Side-chain swaps in a minibinder against an ArsR-type helix-turn-helix protein

Target sequence: MRKVATPPEAPLGDDSAVVQLFKALAHPMRASIVYRLISSPADVTELVAFLGVSQPLVSHHLRVLRDAHLVESVRDGRRQSYSLIDDHVASIFIDTLEHTKEHDHDCHH

Starting binder: DKITPAAIALIIGNLAIRLLKRYAERVEKEDLSEEEKRRKVRAVGRALAKIAIEFLEEFEEEENQ

Predicted structure:
Amino acid sequence: MRKVATPPEAPLGDDSAVVQLFKALAHPMRASIVYRLISSPADVTELVAFLGVSQPLVSHHLRVLRDAHLVESVRDGRRQSYSLIDDHVASIFIDTLEHTKEHDHDCHH
Amino acid sequence: DKITPAAIALIIGNLAIRLLKRYAERVEKEDLSEEEKRRKVRAVGRALAKIAIEFLEEFEEEENQ
């Protein structure tokens, strides 16, 4: 019963996944979309206005980002709202951009 | 309010550094020699750097429009 036309295991999933994730992000249009989404979700109309390009182009890049597991969409009434997926980009951005630590211990005058 | 190319480059650079750091942490746990661990981390670091450079070059090419 074991018919295993199993291809070779994906070559070093961790290594490839890291490079592919970054490759999806390091594109001028997609980087701009991700930057906009760091602060809050947005629908396609808002992204079109933000980027100043055509809706089909924005939709294309959103599809690439979603396929790379960088954004997710949620239906909000008649709109699709896009946001960053927390486990990858958001946690890295939070670590990098982590704002003020609230040190009541230090108080700093 | 528009993102400048410099700001985007800083964001992408920070992201590359963070991704490489997370990758290095995973590689450190592998049953490999220290030389192999360093080689793997350098290889991914080169790949990320190459992508970042190509990213910056695309910004420069936009002015050909």

The target is an HTH ArsR-type domain-containing protein from Actinomycetes, and the binder is a 65-residue miniprotein with two helices. The site is mostly helical and largely hydrophobic. The binder's first helix lies against target residues including Leu21, Leu25, Ile92 and Phe93, while its second runs from target Val19 to Pro28. Both helices meet target Phe22, and the binder's N-terminal loop reaches target Tyr35 and Phe50.

Every structure and binding outcome here is computed, and none has been measured. Each candidate carries one or two swaps in the binder and is compared with the reference, the best design so far, which at first is the starting binder.

1. Ile3Tyr and Ala52Leu are made together. Ile3, in the N-terminal loop, rests on target Tyr35 and Phe50, and Ala52, in the second helix, touches target Phe22. Predicted affinity stays about level, so neither swap is kept. The binder shifts its position, with Tyr3 retaining only the Tyr35 contact and Leu52 still on Phe22. The extra bulk seems to be accommodated without improving the overall fit.

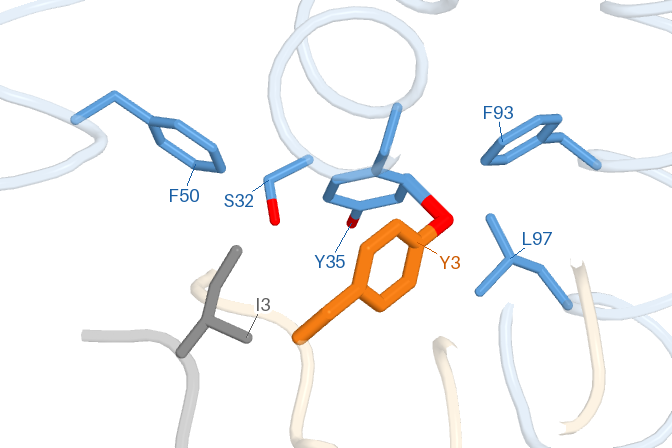
Ile3Tyr, with the old side chain in gray, the new one in orange, and target Ser32, Tyr35, Phe50, Phe93 and Leu97 in blue. Only one of the repeated predictions is pictured each time, with dashes for its possible hydrogen bonds; the discussion ignores those that don't recur across predictions.

2. Ile8Val shortens a first-helix residue that only grazes target Ala31 and Ser32. The candidate is predicted to bind about as well as the reference, which stands. Val8 still brushes Ala31, and the deleted carbon was probably contributing little.

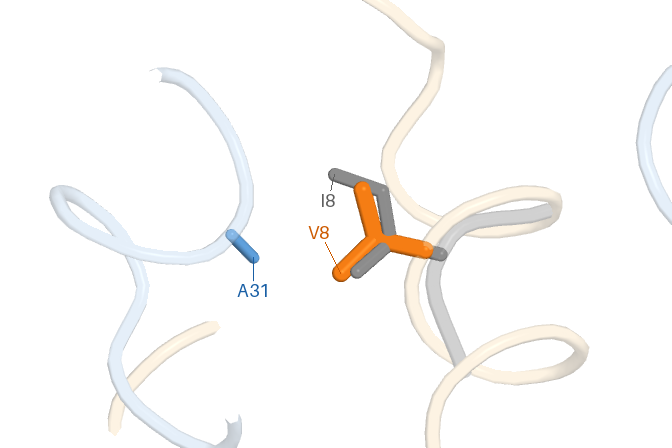
Ile8Val beside target Ala31, with the old binder laid onto the new pose.

3. Glu58Thr and Phe59Leu alter neighbors near the end of the second helix, both lying against target Pro28. The pair is predicted to strengthen binding, and this candidate becomes the reference. Thr58 and Leu59 remain on Pro28, while distant binder Lys2 now touches target Leu51 and hydrogen bonds to its backbone. Smaller side chains around the rigid proline ring may let the binder settle more favorably, though the effects of the two swaps cannot be separated.

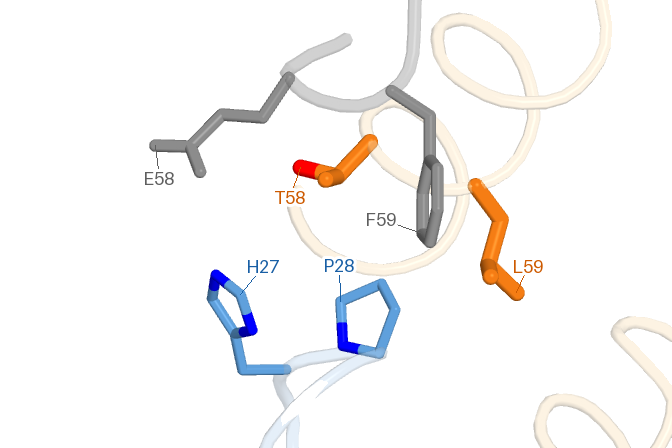
Glu58Thr and Phe59Leu with target His27 and Pro28.

4. Arg46Tyr and Glu62Thr both fall in the second helix, where Arg46 has no lasting target contact and Glu62 touches target Pro28. Predicted binding hardly changes, and the reference stays. Neither new residue holds a contact with the target. Binder Lys2 also lets go of target Leu51, and a salt bridge from binder Arg26 to target Asp14 disappears, which suggests that these peripheral interactions are worth little.

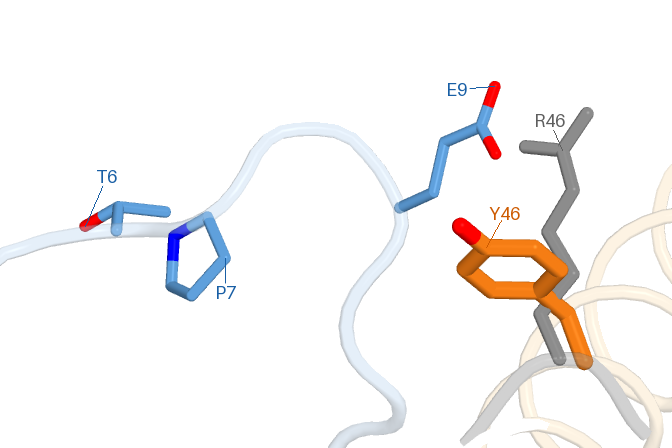
Arg46Tyr with target Thr6, Pro7 and Glu9.

5. Leu15Ser changes a first-helix residue nestled among target Phe22, Leu25 and Ile92. Predicted affinity falls sharply, so Leu15 is retained. The variant cannot be placed reliably on the target, leaving no new contacts to inspect. A small, polar serine probably leaves a gap in this hydrophobic patch and buries a hydroxyl group without a partner.

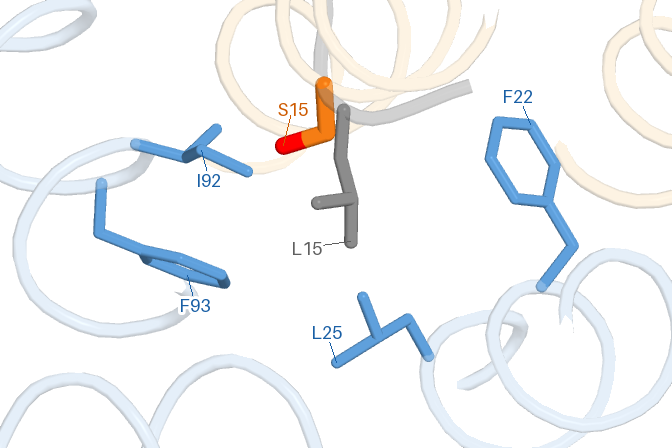
Leu15Ser with target Phe22, Leu25, Ile92 and Phe93.

6. Tyr23Gln comes with Arg46Glu. Tyr23, in the first helix, lies against target Asp15 and Val18 and hydrogen bonds to Asp15, whereas Arg46 has no regular partner on the target. The complex is predicted to be about as stable as before, and neither swap carries forward. Gln23 preserves the hydrogen bond but loses Val18, and the salt bridge between binder Lys40 and target Asp15 is gone. The aromatic ring appears dispensable at this edge of the site.

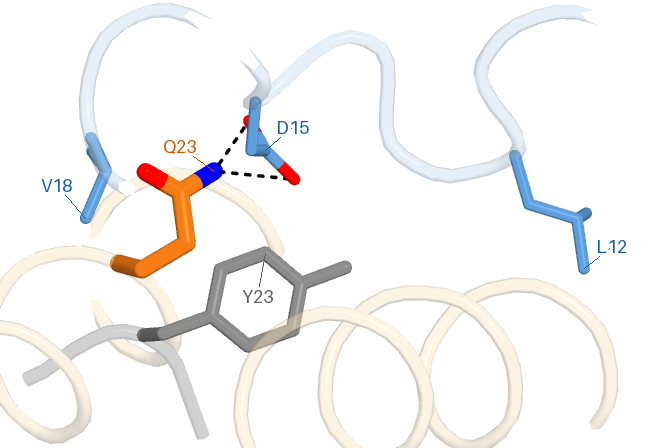
Tyr23Gln with target Leu12, Asp15 and Val18.

7. Glu30Asn removes a negative charge from the loop between the binder's helices, at a position with no persistent target contact. Predicted affinity is essentially unchanged, as is the reference. Asn30 does not engage the target either, as expected of a side chain that probably faces water.

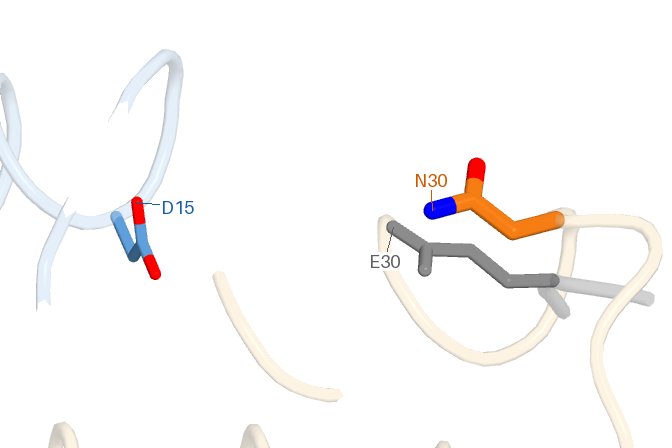
Glu30Asn with target Asp15.

8. Leu10Tyr and Leu48Phe put an aromatic ring on each helix. Leu10 only skims target Thr96 and Thr100, while Leu48 sits against target Val19 and Phe22. Together they are predicted to destabilize the complex greatly, and both leucines stay. No dependable binding geometry emerges. A rigid ring at position 48 might crowd an already filled space, but the tyrosine could also be responsible.

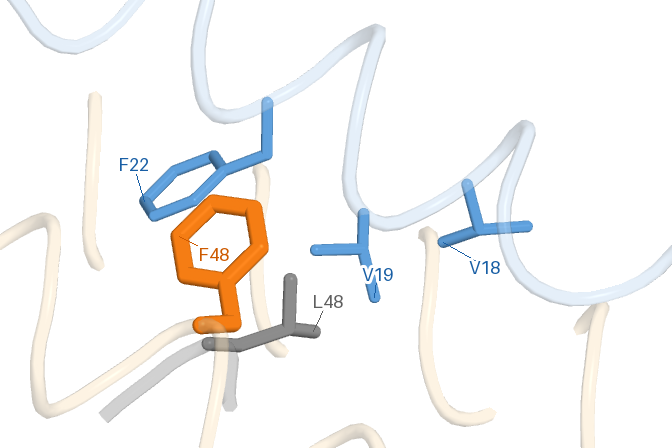
Leu48Phe with target Val18, Val19 and Phe22, the variant being laid onto the earlier design's pose.

9. Arg39Ala trims a second-helix side chain that makes no consistent contact with the target. The candidate is predicted to bind much like the reference and is set aside. Ala39 also stays clear of the target. Elsewhere, binder Leu48 gains target Val18, binder Tyr23 loses target Asp15, and binder Arg26 loses its salt bridge to target Asp14. These changes may offset one another or simply be minor.

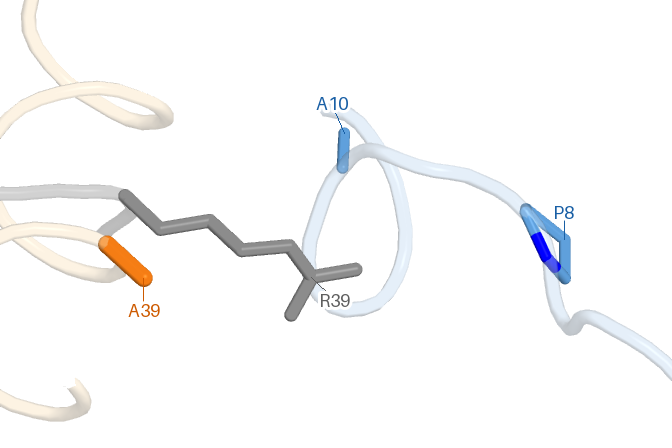
Arg39Ala with target Pro8 and Ala10.

10. Ile8Met replaces a residue that, in the current reference, makes only glancing contact with target Pro28, Ala31 and Ser32. Predicted affinity rises, and Met8 joins the reference. It now rests fully against Pro28 and Ala31, although the salt bridge from binder Arg26 to target Asp14 is lost. Methionine is longer and unbranched, so it likely spans a gap that neither isoleucine nor valine fills.

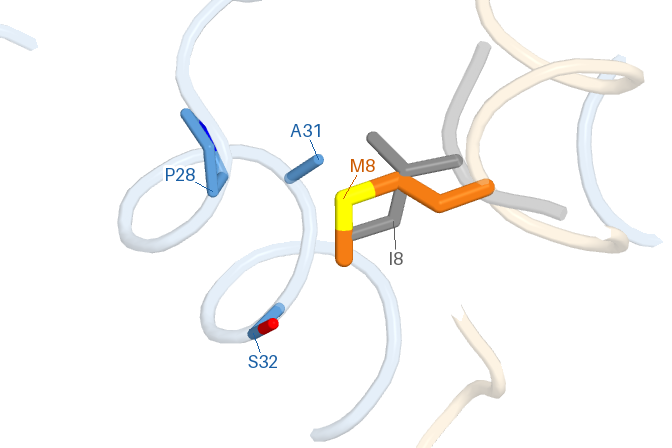
Ile8Met with target Pro28, Ala31 and Ser32.

11. Ile11Asn is paired with Lys40Asn. Ile11, in the first helix, presses on target Phe93, Thr96 and Leu97, and Lys40, in the second, forms a salt bridge with target Asp15. The swaps are predicted to weaken binding severely and are dropped. The variant has no trustworthy placement on the target. A polar amide in the hydrophobic patch at position 11 is a plausible cause, since candidate 6 loses the Lys40 bridge at no evident cost, but neither swap is tested alone.

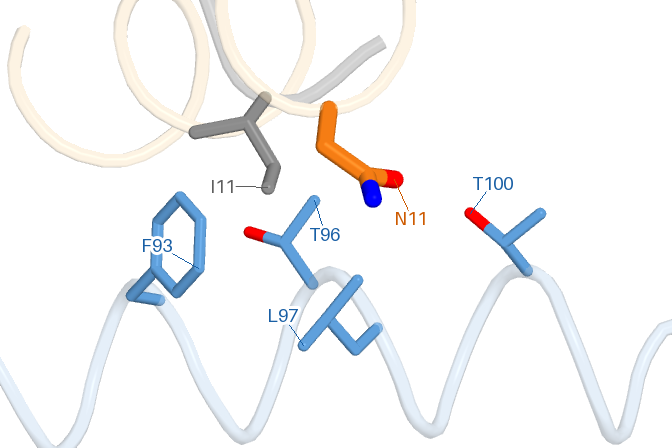
Ile11Asn with target Phe93, Thr96, Leu97 and Thr100.

12. Ile11Met changes the same residue, which lies on target Phe93, Thr96 and Leu97. Predicted affinity holds steady, so Ile11 remains. Met11 touches the same target residues. Where isoleucine already reaches its partners, a longer hydrophobic chain apparently has nothing to add, in contrast to position 8.

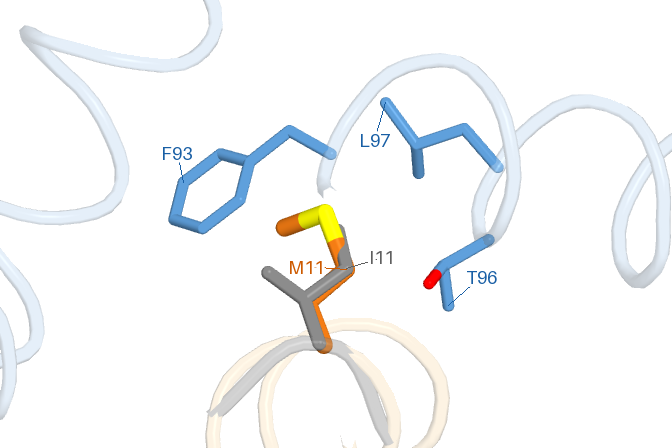
Ile11Met with target Phe93, Thr96 and Leu97.

13. Arg18Tyr replaces a first-helix residue that leans on target Ile92 and forms a salt bridge with target Asp95. The swap is predicted to boost binding and is carried forward. Tyr18 gives up the bridge and lies against target His88 and Ile92. Binder Arg22 no longer touches His88, while binder Leu15 gains target Val89 and Phe93. A flat ring covering this surface, together with closer packing next door, probably outweighs a charge pair that must compete with water.

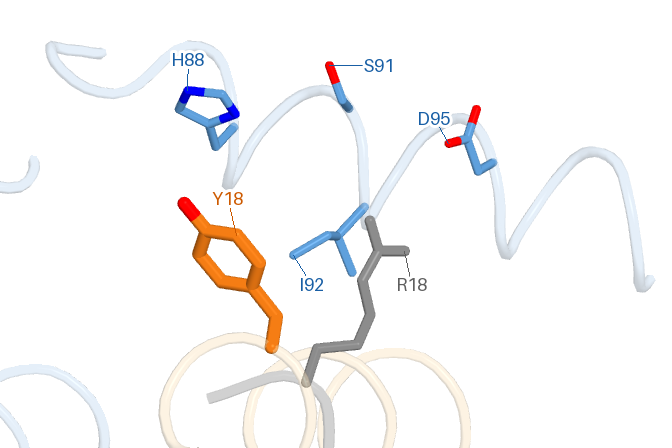
Arg18Tyr with target His88, Ser91, Ile92 and Asp95.

14. Met8Glu and Ala16Ile both alter the first helix, where Met8 meets target Pro28 and Ala31 and Ala16 faces target Phe22. This candidate is predicted to bind far worse, leaving the reference as it is. Its position on the target is too uncertain for contacts to be read. Glutamate would bring a charge onto a nonpolar surface, and isoleucine may not fit where alanine does. Either or both could explain the loss.

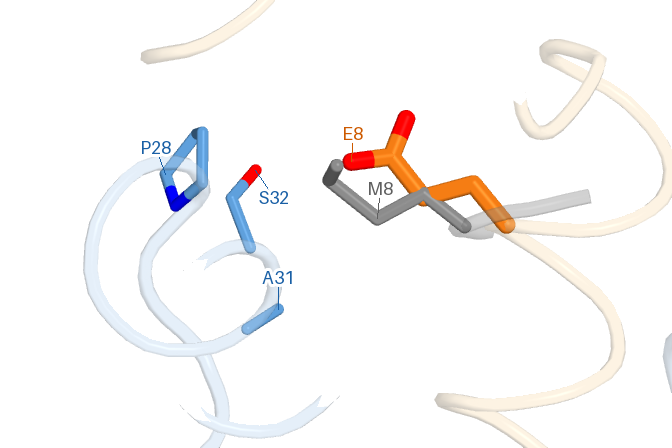
Met8Glu with target Pro28, Ala31 and Ser32, the variant being laid onto the earlier design's pose.

15. Tyr23Lys exchanges the residue that touches target Val18 and hydrogen bonds to target Asp15. There is little change in predicted binding, and Tyr23 stays. Lys23 finds no lasting partner, and binder Leu19 loses contact with target Leu21. Placing a positive charge near an aspartate does not guarantee a salt bridge, perhaps because a flexible lysine is just as well solvated by water.

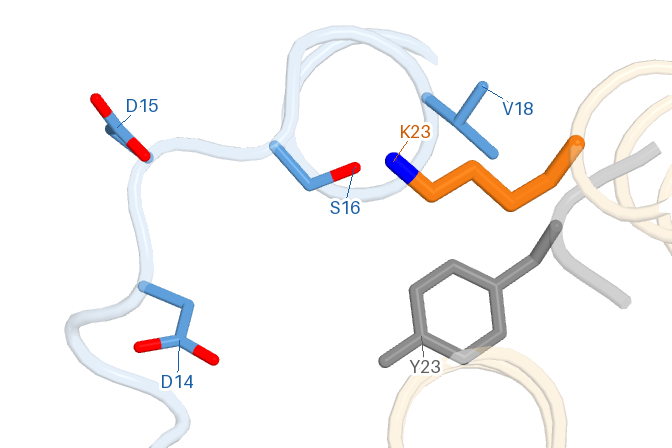
Tyr23Lys with target Asp14, Asp15, Ser16 and Val18.

16. Arg26Ala shortens a residue late in the first helix that now only brushes target Asp14 and Val18. The predicted stability of the complex is about the same, and the swap is not adopted. Ala26 makes no sustained target contact. This agrees with earlier candidates in which the Arg26 salt bridge vanishes without an apparent penalty.

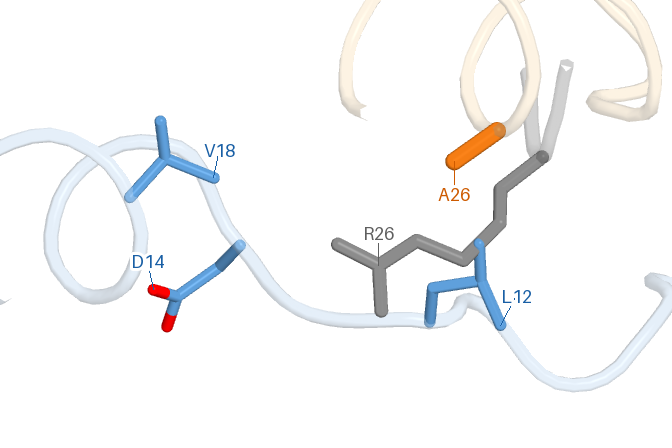
Arg26Ala with target Leu12, Asp14 and Val18.

17. Ile3Leu and Ala52Tyr revisit the positions of candidate 1. In the reference, Ile3 touches target Tyr35 and Ala52 touches target Phe22. The pair is predicted to stabilize the complex, and both swaps are kept. Leu3 holds Tyr35 and also reaches target Phe93 and Leu97, while Tyr52 sits on Phe22, which binder Leu15 no longer touches. Leucine's different branching may suit this patch better than isoleucine or tyrosine does, and Tyr52 may cover Phe22 more fully. The share of each swap is unknown, and the surrounding design has also changed since candidate 1.

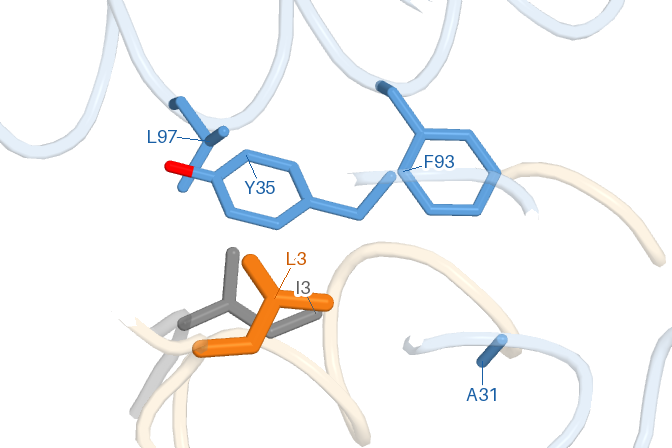
Ile3Leu with target Ala31, Tyr35, Phe93 and Leu97.

Candidate 17 is the best design overall and is predicted to bind far better than the starting binder, with a confidently modelled interface. It carries Ile3Leu, Ile8Met, Arg18Tyr, Ala52Tyr, Glu58Thr and Phe59Leu.

Final binder: DKLTPAAMALIIGNLAIYLLKRYAERVEKEDLSEEEKRRKVRAVGRALAKIYIEFLETLEEEENQ

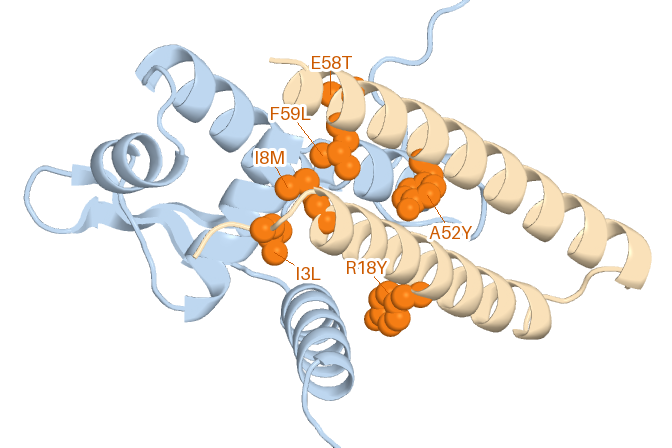
The whole final complex, with the target in pale blue, the binder in pale orange, and side chains that differ from the start as orange spheres.

For this target, the predictions favor a continuous, closely fitted hydrophobic face. Binder Ile12, Ala16, Leu19, Leu48, Ile51 and Tyr52 surround target Phe22. Binder Leu3, Ile11, Leu15 and Tyr18 cover the target helix from His88 to Leu97, where binder Asn14 adds a hydrogen bond to target Thr96. Position 15 appears to need a substantial nonpolar side chain, position 11 accepts isoleucine or methionine, and position 18 does better with tyrosine than arginine. Leu3 and Tyr52 are favored as a pair.

Around target Pro28, where binder Phe55 also sits, the predictions favor the reach of methionine at binder position 8 and the smaller pair Thr58 and Leu59. Swaps at binder positions 23, 26, 30, 39, 46 and 62 make little predicted difference, and salt bridges at the rim appear expendable.

The clearest thing to avoid is a small polar residue at binder position 15. Polar or charged residues at 8 and 11, and added bulk at 10, 16 and 48, are also suspect, although each is seen only alongside another swap. The predictions favor keeping the center of the interface nonpolar and lengthening side chains only where there is room to fill.